# Exploring a minibinder against SdpR

The target is the transcriptional repressor SdpR from Mycobacteroides.

Target sequence: MPKALPVIDIRAPICCEPIAMVPLGEDMAVHLALRLKALADPARLRLMSILLTSNGGEVCTRDLAEMVALTDGTVSHHLSQLKKAGLATAQRRGPHVYYRANAQAIEALRGVLMTCC

Starting minibinder sequence: MSNRELVRALREQGASAEDFRNIVAAAALLFSAASSSSSSSSSSSRRETRRFRRFLRAFLEAAREGGWGRDS

Backbone model:
């Protein structure tokens, strides 16, 4: 059973280890911020969680809408935001559009977060 | 890139202090997804948890310096 988000103790020591700084310009920080902001929505977090647990599977918009109990239009909007941020990809298969988590982008985000401090 | 740069970029993209909790939740999802997809070992899971906690502490420090954490 996953726990609620950890209680954060802001008095705790800051990460003191120097991390090898990637000599990346402002563009990388903006791209990271855009991707995190796209995930920073309760509905988009739920949708991404479903896509990530589908183990290489694709889920169409209608099935996603049913799983999160939102309208097809609302889910389509949220998925479009994830796609614009590069966190999900879409493929049309017949009359349906299927979404998949962008595993490479997710791994890249996690990697950058691990080098912060 | 530092957490201060990340917080500044998030604010420039319109992220508010309200978004702070959702950003923390997004980070948690990213770390959890990596654990569930490739990890069946407790040592790997504990390493990912330590890295996530380290990120959170640094991010909260940067956010507090930027004025986010005080109002939420």
């Amino acid at each position: 059973m996953p726990k609620a988000l950890p209680v954060i103790d802001i008095r705790a020591p800051i990460c003191c280890e120097p991390i090898a700084m990637v000599p990346l310009g402002e563009d990388m920080a903006v791209h990271l911020a855009l991707r995190l902001k796209a995930l920073a929505d309760p509905a988009r977090l739920r949708l991404m969680s479903i896509l990530l647990t589908s183990n290489g599977g694709e889920v169409c918009t209608r099935d996603l809408a049913e799983m999160v109990a939102l309208t097809d239009g609302t889910v389509s909007h949220h998925l479009s935001q994830l796609k614009k941020a590069g966190l999900a990809t879409a493929q049309r298969r017949g009359p349906h559009v299927y979404y998949r988590a962008n595993a490479q982008a997710i791994e890249a985000l996690r990697g950058v977060l691990m080098t912060c401090c | 890139m530092s957490n201060r740069e990340l917080v500044r970029a998030l604010r420039e993209q319109g992220a508010s202090a309200e978004d702070f909790r959702n950003i923390v939740a997004a980070a948690a999802l990213l770390f959890s997804a990596a654990s569930s997809s490739s990890s069946s070992s407790s040592s790997s899971s504990r390493r990912e948890t330590r890295r996530f906690r380290r990120f959170l502490r640094a991010f909260l420090e940067a956010a507090r310096e930027g004025g986010w954490g005080r109002d939420s």

However plausible they look, the structures and binding effects described here were all computed, not measured.

## Trial 1: Glu61 to Arg

Glu61, in the binder's third helix, had no lasting contact with the target. Predicted binding after its substitution by Arg was better than that of the starting design, and the variant became the current lead. Arg61 made no stable contact either, so the charge reversal's benefit had no visible explanation at the interface.

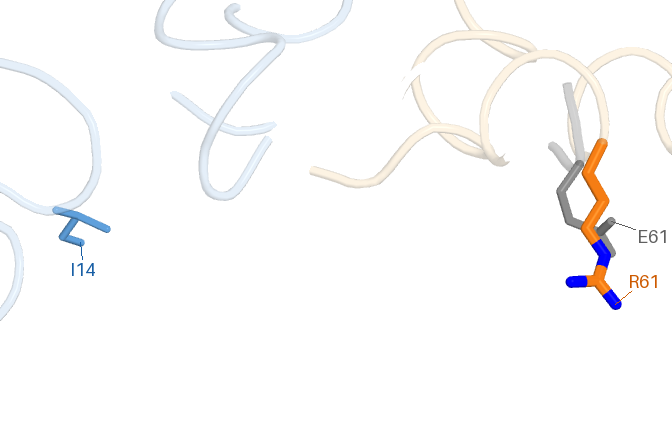
Glu61 to Arg with the target's Ile14, showing the old side chain in gray, the new one in orange and the target in blue. In every panel, a dashed line is a polar contact in that particular model; the text counts only contacts that most of the models share.

## Trial 2: Ala9 to Gly and Leu29 to Val

The binder's Ala9, in helix 1, rested against the target's Ala29, while Leu29, in helix 2, met the target's Met48, Ser49 and Leu52. The variant with Gly9 and Val29 was predicted to bind less strongly than the current lead and was set aside.

It could not be placed reliably on the target. Both substitutions removed nonpolar surface, and Gly and Val both favor helices less than the residues they replaced, so either could have been responsible.

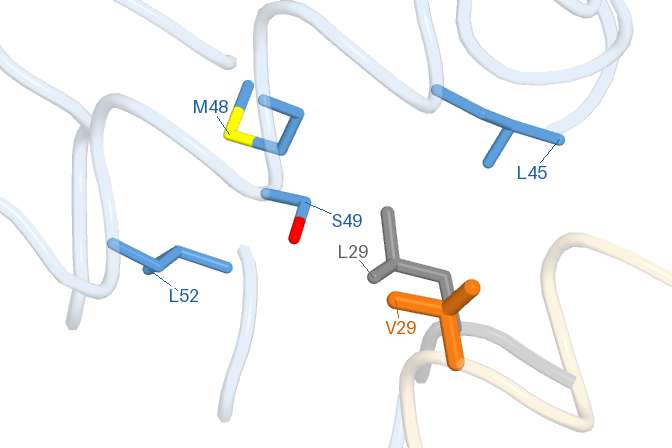
Leu29 to Val with the target's Leu45, Met48, Ser49 and Leu52.

## Trial 3: Ala9 to Ile and Phe55 to Ser

Here the binder's Ala9, beside the target's Ala29, became Ile, and Phe55, which lay against the target's Leu113 from helix 3, became Ser. The modelling gave reason to expect much weaker binding, and the pair was dropped.

No dependable binding arrangement emerged. A small, polar Ser would cover Leu113 poorly, and a branched Ile might crowd a spot that had held Ala, but the two effects could not be separated.

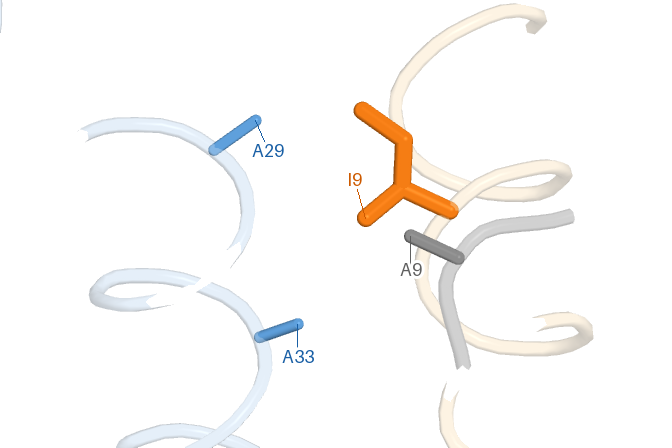
Ala9 to Ile with the target's Ala29 and Ala33.

## Trial 4: Leu10 to Phe

Leu10, in the binder's first helix, touched the target's Ala33. Substituting Phe hurt predicted binding, so the current lead stood. The variant's position on the target was uncertain, leaving no contacts to interpret. One possibility is that a broad, rigid ring fitted against this target helix less well than Leu did.

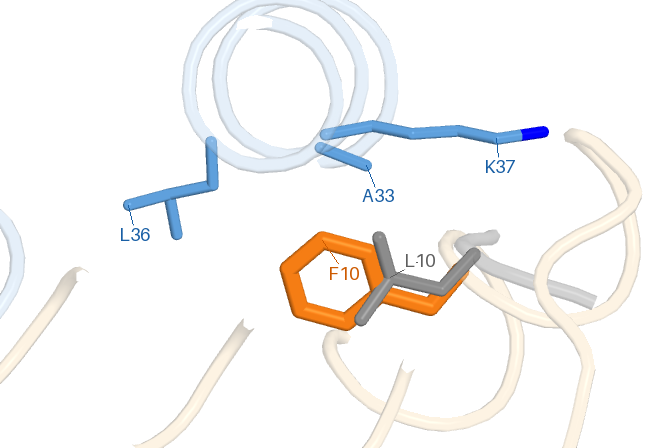
Leu10 to Phe with the target's Ala33, Leu36 and Lys37.

## Trial 5: Glu12 to Arg, Gln13 to Leu and Ser35 to Ala

Of these binder residues, only Gln13 in helix 1 engaged the target, touching Leu34 and making a backbone hydrogen bond with Lys37. Glu12 beside it and Ser35 in helix 2 had no regular partners. Together, the substitutions increased the binder's computed affinity, and all three were carried forward.

Leu13 nestled against the target's Ala33, Leu34 and Lys37, Arg12 grazed Val30, and Ala35 stayed clear. Elsewhere, the binder's Asn3 reached the target's Cys117, and its Glu48 formed the salt bridge with Arg110 also seen in the starting design. Leu plausibly suited the nonpolar patch, which includes the hydrocarbon stem of Lys37, though the credit belonged to the trio.

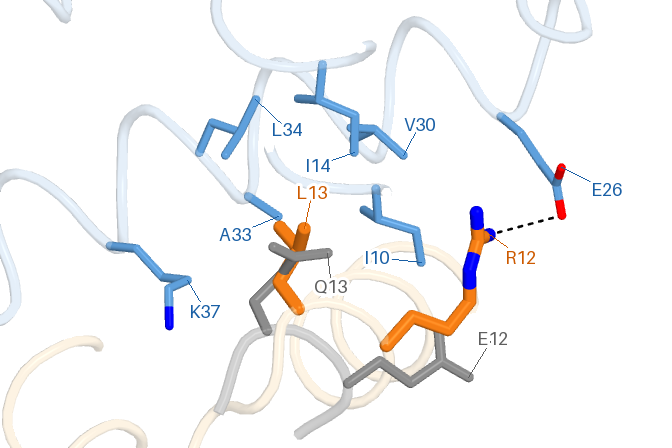
Gln13 to Leu and Glu12 to Arg, with target residues including Val30, Ala33, Leu34 and Lys37.

## Trial 6: Asn22 to Arg and Leu56 to Glu

The binder's Asn22, in helix 2, sat against the target's Ala40 and Pro42, whereas Leu56 in helix 3 had no consistent contact. Relative to the current lead, the variant with Arg22 and Glu56 was predicted to bind better, and it took over as lead.

Arg22 kept the same partners and Glu56 gained none. The contacts therefore did not account for the improvement or reveal which substitution mattered.

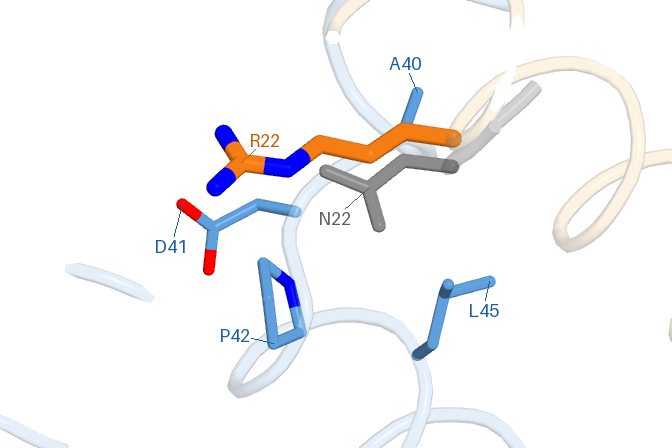
Asn22 to Arg with the target's Ala40, Asp41, Pro42 and Leu45.

## Trial 7: Glu48 to Trp

Glu48, in the binder's third helix, formed a salt bridge with the target's Arg110. With Trp in its place, modelled binding was worse than that of the current lead, which was retained.

Trp48 leaned on the target's Arg110 and Met114, and the binder's Leu30 gained a backbone hydrogen bond with Arg110. The binder's Arg51 no longer sat close to that like charge, but its Asn3 lost touch with Cys117. The new packing apparently did not repay the loss of an acidic partner for Arg110.

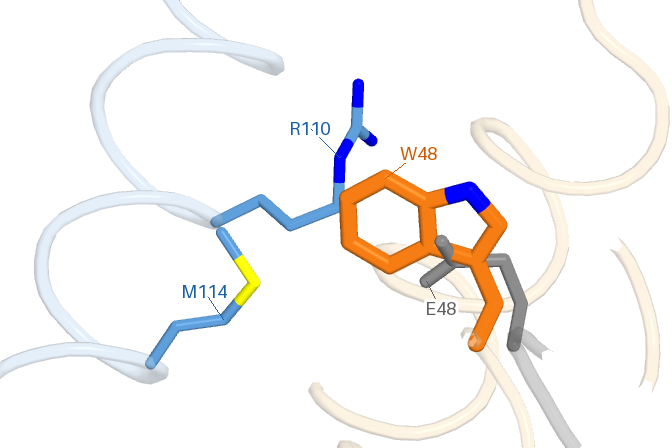
Glu48 to Trp with the target's Arg110 and Met114.

## Trial 8: Leu29 to Met and Ala33 to Pro

In the binder's second helix, Leu29 contacted the target's Met48, Ser49 and Leu52, and Ala33 also touched Leu52. The variant with Met29 and Pro33 was expected to bind far less strongly than the current lead and was discarded.

The binder shifted on the target. Met29 met Leu45 and Leu52, Pro33 had no firm contact, and the binder's Asn3, Ala9 and Ala34 came away from Cys117, Val30 and Arg110, respectively. Proline lacks the backbone NH that helical hydrogen bonding requires, making it a likely suspect, although Met29 may have contributed.

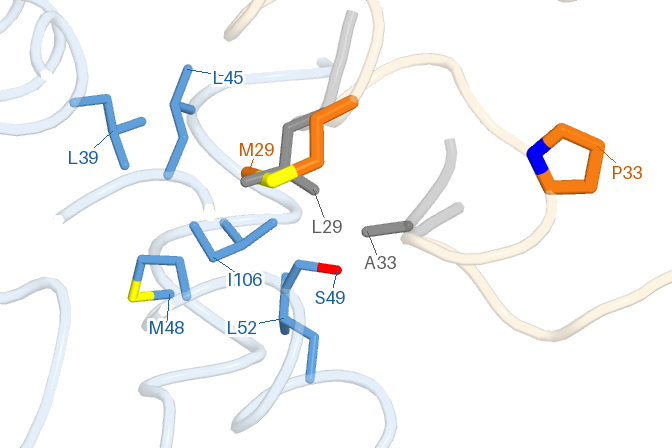
Leu29 to Met and Ala33 to Pro, with the target's Leu39, Leu45, Met48, Ser49, Leu52 and Ile106.

## Trial 9: Asn3 to Asp and Phe55 to Met

The binder's Asn3, in helix 1, touched the target's Cys117 and hydrogen-bonded to its backbone, while Phe55 covered the target's Leu113. There was reason to expect that Asp3 and Met55 together would make binding much weaker, and neither was kept.

The model gave no trustworthy placement. Asp lacks the amide with which Asn can donate a hydrogen bond, and Met replaces a flat ring with a flexible chain. Either change might have loosened the hold on the target's C-terminal end.

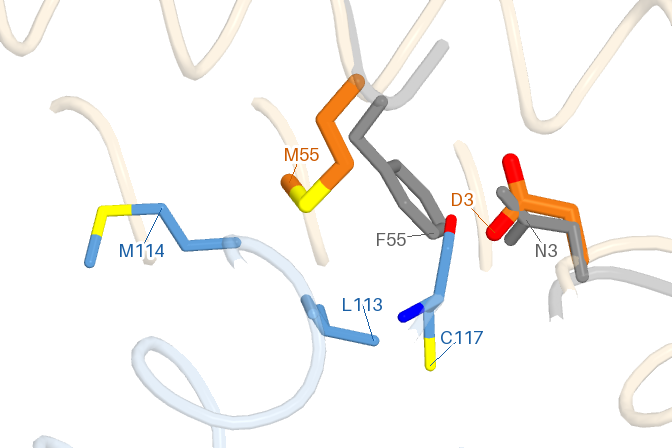
Phe55 to Met and Asn3 to Asp, with the variant overlaid on the earlier design's pose beside the target's Leu113, Met114 and Cys117.

## Trial 10: Phe31 to Leu

From the binder's second helix, Phe31 lay against the target's Arg110, Leu113 and Met114. Changing it to Leu badly hurt predicted binding, and Phe stayed.

This lone substitution left the binder without a convincing position on the target. Since Leu is also hydrophobic, the site probably depended on the size or flat shape of the ring, which can rest against both nonpolar side chains and an arginine.

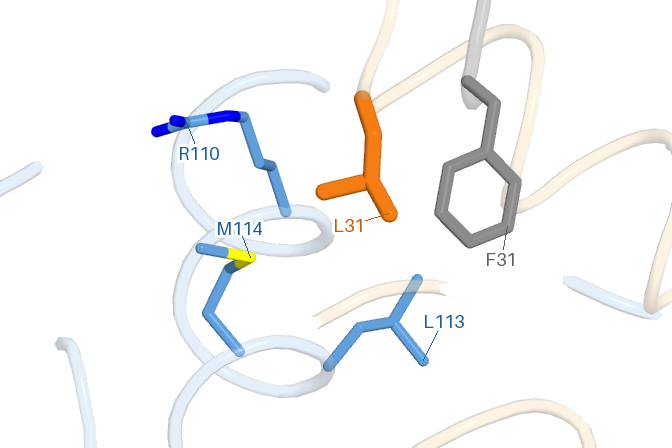
Phe31 to Leu with the target's Arg110, Leu113 and Met114.

## Trial 11: Leu29 to Phe and Phe55 to Trp

Both binder side chains grew in this trial: Leu29, facing the target's Met48, Ser49 and Leu52, and Phe55, facing its Leu113. The pair raised the binder's predicted affinity and gave a new current lead.

Phe29 kept the old partners and added the target's Leu39 and Leu45, while Trp55 remained on Leu113. The binder's Ile23 picked up Lys37 and its Ala26 picked up Ala40, although its Ala33 eased away from Leu52. Fuller coverage of these nonpolar surfaces was a plausible cause, but neither substitution was tried alone.

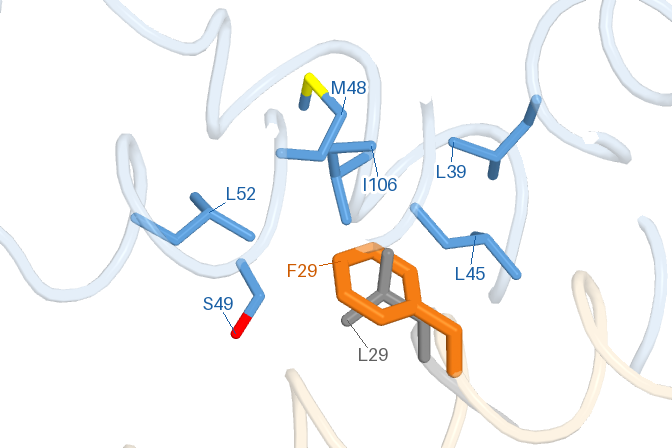
Leu29 to Phe with the target's Leu39, Leu45, Met48, Ser49, Leu52 and Ile106.

## Trial 12: Met1 to Phe

Met1, in the binder's N-terminal loop, touched the target's Ala29 and Leu32. Relative to the current lead, the Phe variant was computed to bind worse, and it was not adopted.

Phe1 retained both partners and also reached the target's Met28, Val112 and Cys116. The contacts did not explain the decline, a reminder that touching more of a target need not improve a design.

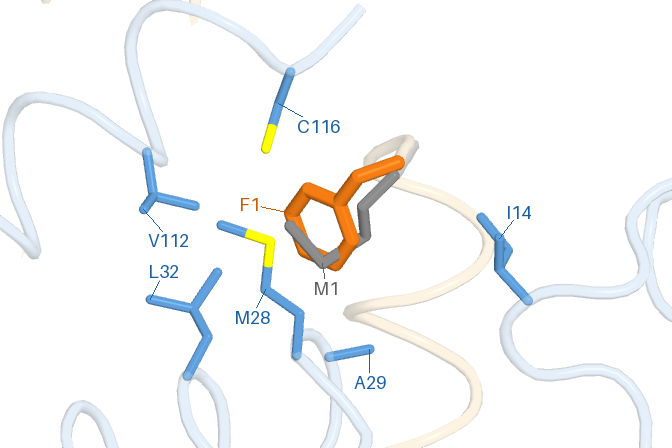
Met1 to Phe, with the old binder overlaid on the new pose near target residues including Met28, Ala29, Leu32, Val112 and Cys116.

## Trial 13: Leu10 to Phe and Ala33 to Leu

In the current lead, Leu10 contacted the target's Ala33 and Lys37, while the binder's own Ala33 just brushed the target's Leu52 and Ile106. Predicted binding with Phe10 and Leu33 was worse than that of the lead, so both were left behind.

Leu33 settled against Leu52. Phe10 kept the target's Ala33 but exchanged Lys37 for Leu36. The binder's Leu13 also lost Lys37, and its Ile23 lost both Leu36 and Lys37. The ring may have displaced its neighbors, consistent with trial 4, while the effect of Leu33 remained unclear.

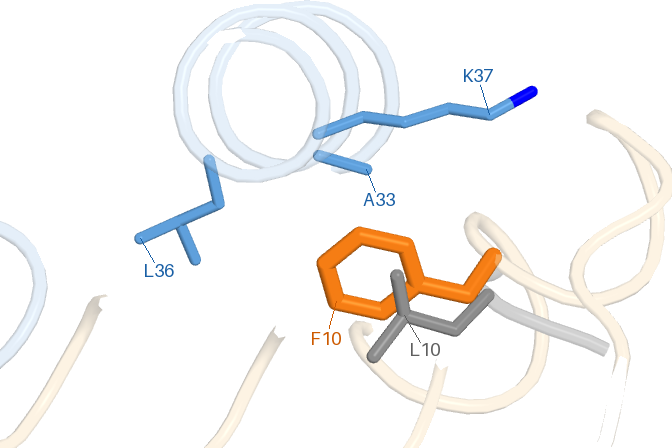
Leu10 to Phe, from the variant also carrying Leu33, with the target's Ala33, Leu36 and Lys37.

## Trial 14: Leu10 to Phe and Ser37 to Glu

The binder's Leu10, against the target's Ala33 and Lys37, again became Phe, and Ser37, a helix 2 residue with no persistent contact, became Glu. This variant was predicted to bind less strongly than the current lead and went no further.

Glu37 found no partner. Phe10 again touched the target's Ala33 and Leu36, and the binder's Ile23 lost Leu36, Lys37 and Ala40. The repeated disturbance of Ile23 with different accompanying substitutions suggested that Phe10 was too bulky for this spot.

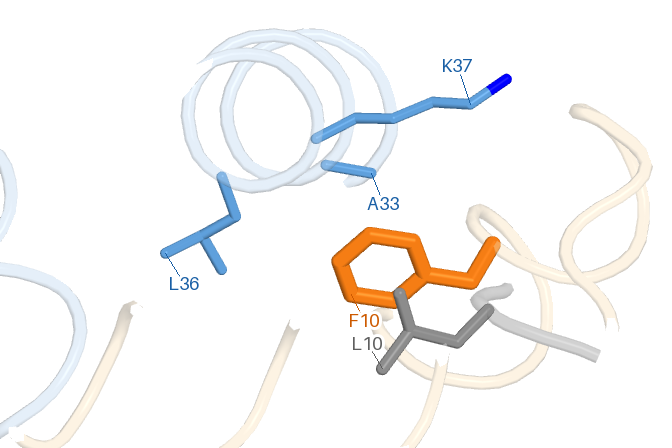
Leu10 to Phe, from the variant also carrying Glu37, with the target's Ala33, Leu36 and Lys37.

## Trial 15: Met1 to Phe and Asn3 to Met

Near the binder's N-terminus, Met1 met the target's Ala29 and Leu32, and Asn3 met its Cys117. With Phe1 and Met3, there was reason to expect far weaker binding, and the current lead remained.

Phe1 made the same contacts as in trial 12, while Met3 touched the target's Cys116 instead of Cys117. The binder's Leu30 gained Leu113, but its Leu10, Leu13 and Ile23 all lost Lys37. Because Phe1 alone had cost less in the same lead, replacing the small, polar Asn3 probably deepened the loss.

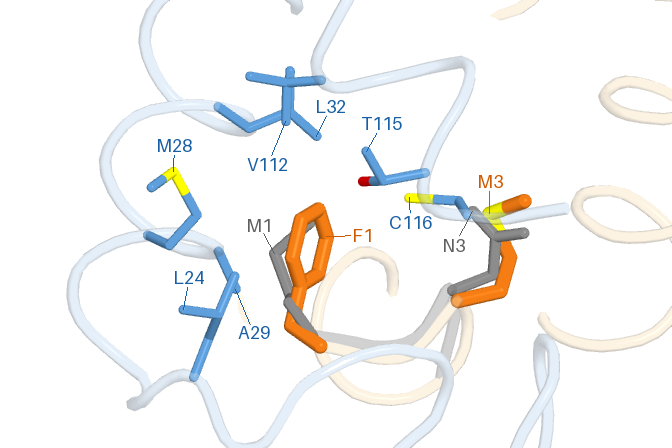
Met1 to Phe and Asn3 to Met, with the old binder overlaid on the new pose near target residues including Met28, Ala29, Leu32, Val112 and Cys116.

## Trial 16: Leu6 to Val, Arg22 to Gln and Phe31 to Thr

The binder's Leu6, in helix 1, contacted the target's Leu32, Ala33 and Leu36. Its Arg22 touched Ala40, and its Phe31 lay on Arg110, Leu113 and Met114. Making all three substitutions severely hurt modelled binding, and none was kept.

Val6 reached only Leu32, Gln22 stayed on Ala40, and Thr31 merely skimmed Arg110 and Met114. The binder's Leu10, Leu13 and Ile23 again lost Lys37. Given trial 10, removing the Phe31 ring was a likely contributor, and the shorter Val6 may have added to the cost.

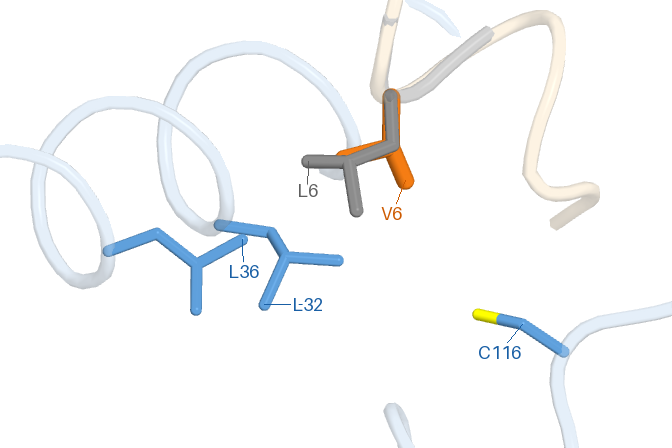
Leu6 to Val, with the old binder overlaid on the new pose near the target's Leu32, Leu36 and Cys116.

## The final design

The best design overall came from trial 11 and carried Arg12, Leu13, Arg22, Phe29, Ala35, Trp55, Glu56 and Arg61. It was predicted to bind far better than the starting design, with a confidently modelled interface.

Final sequence: MSNRELVRALRRLGASAEDFRRIVAAAAFLFSAAASSSSSSSSSSRRETRRFRRWERAFLRAAREGGWGRDS

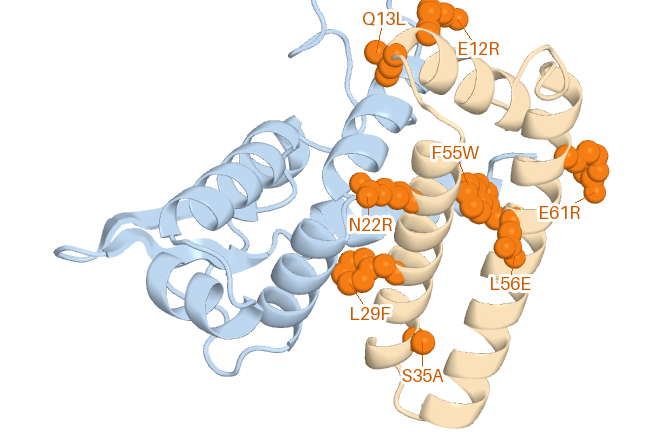
The whole final complex, with the target in pale blue, the binder in pale orange and side chains that differ from the start as orange spheres.

## What SdpR wants from a binder

The predictions favor a largely hydrophobic interface with rings in particular places. The clearest case is the binder's Phe31, against the target's Arg110, Leu113 and Met114, where even Leu was a poor substitute. Phe29, on the patch formed by the target's Leu39, Leu45, Met48, Ser49 and Leu52, and Trp55, on Leu113, were favored as a pair. Between these patches, the binder's Leu30 covers Leu39, Ile106, Leu109 and Arg110, though it was never varied.

Along the target's stretch from Ala29 to Ala40, the models favor aliphatic side chains: the binder's Leu6, Ala9, Leu10, Leu13, Ile23 and Ala26. Several weaker variants lost packing around the target's Lys37. Two polar binder residues also look worth keeping, the acidic Glu48 opposite Arg110 and Asn3 beside Cys117.

The predictions argue against Phe at binder positions 1 and 10, Trp at 48 and smaller side chains at 31. Less certainly, since these came in combinations, they also discourage Pro at 33, shrinking positions 6 or 29, and giving up the ring at 55.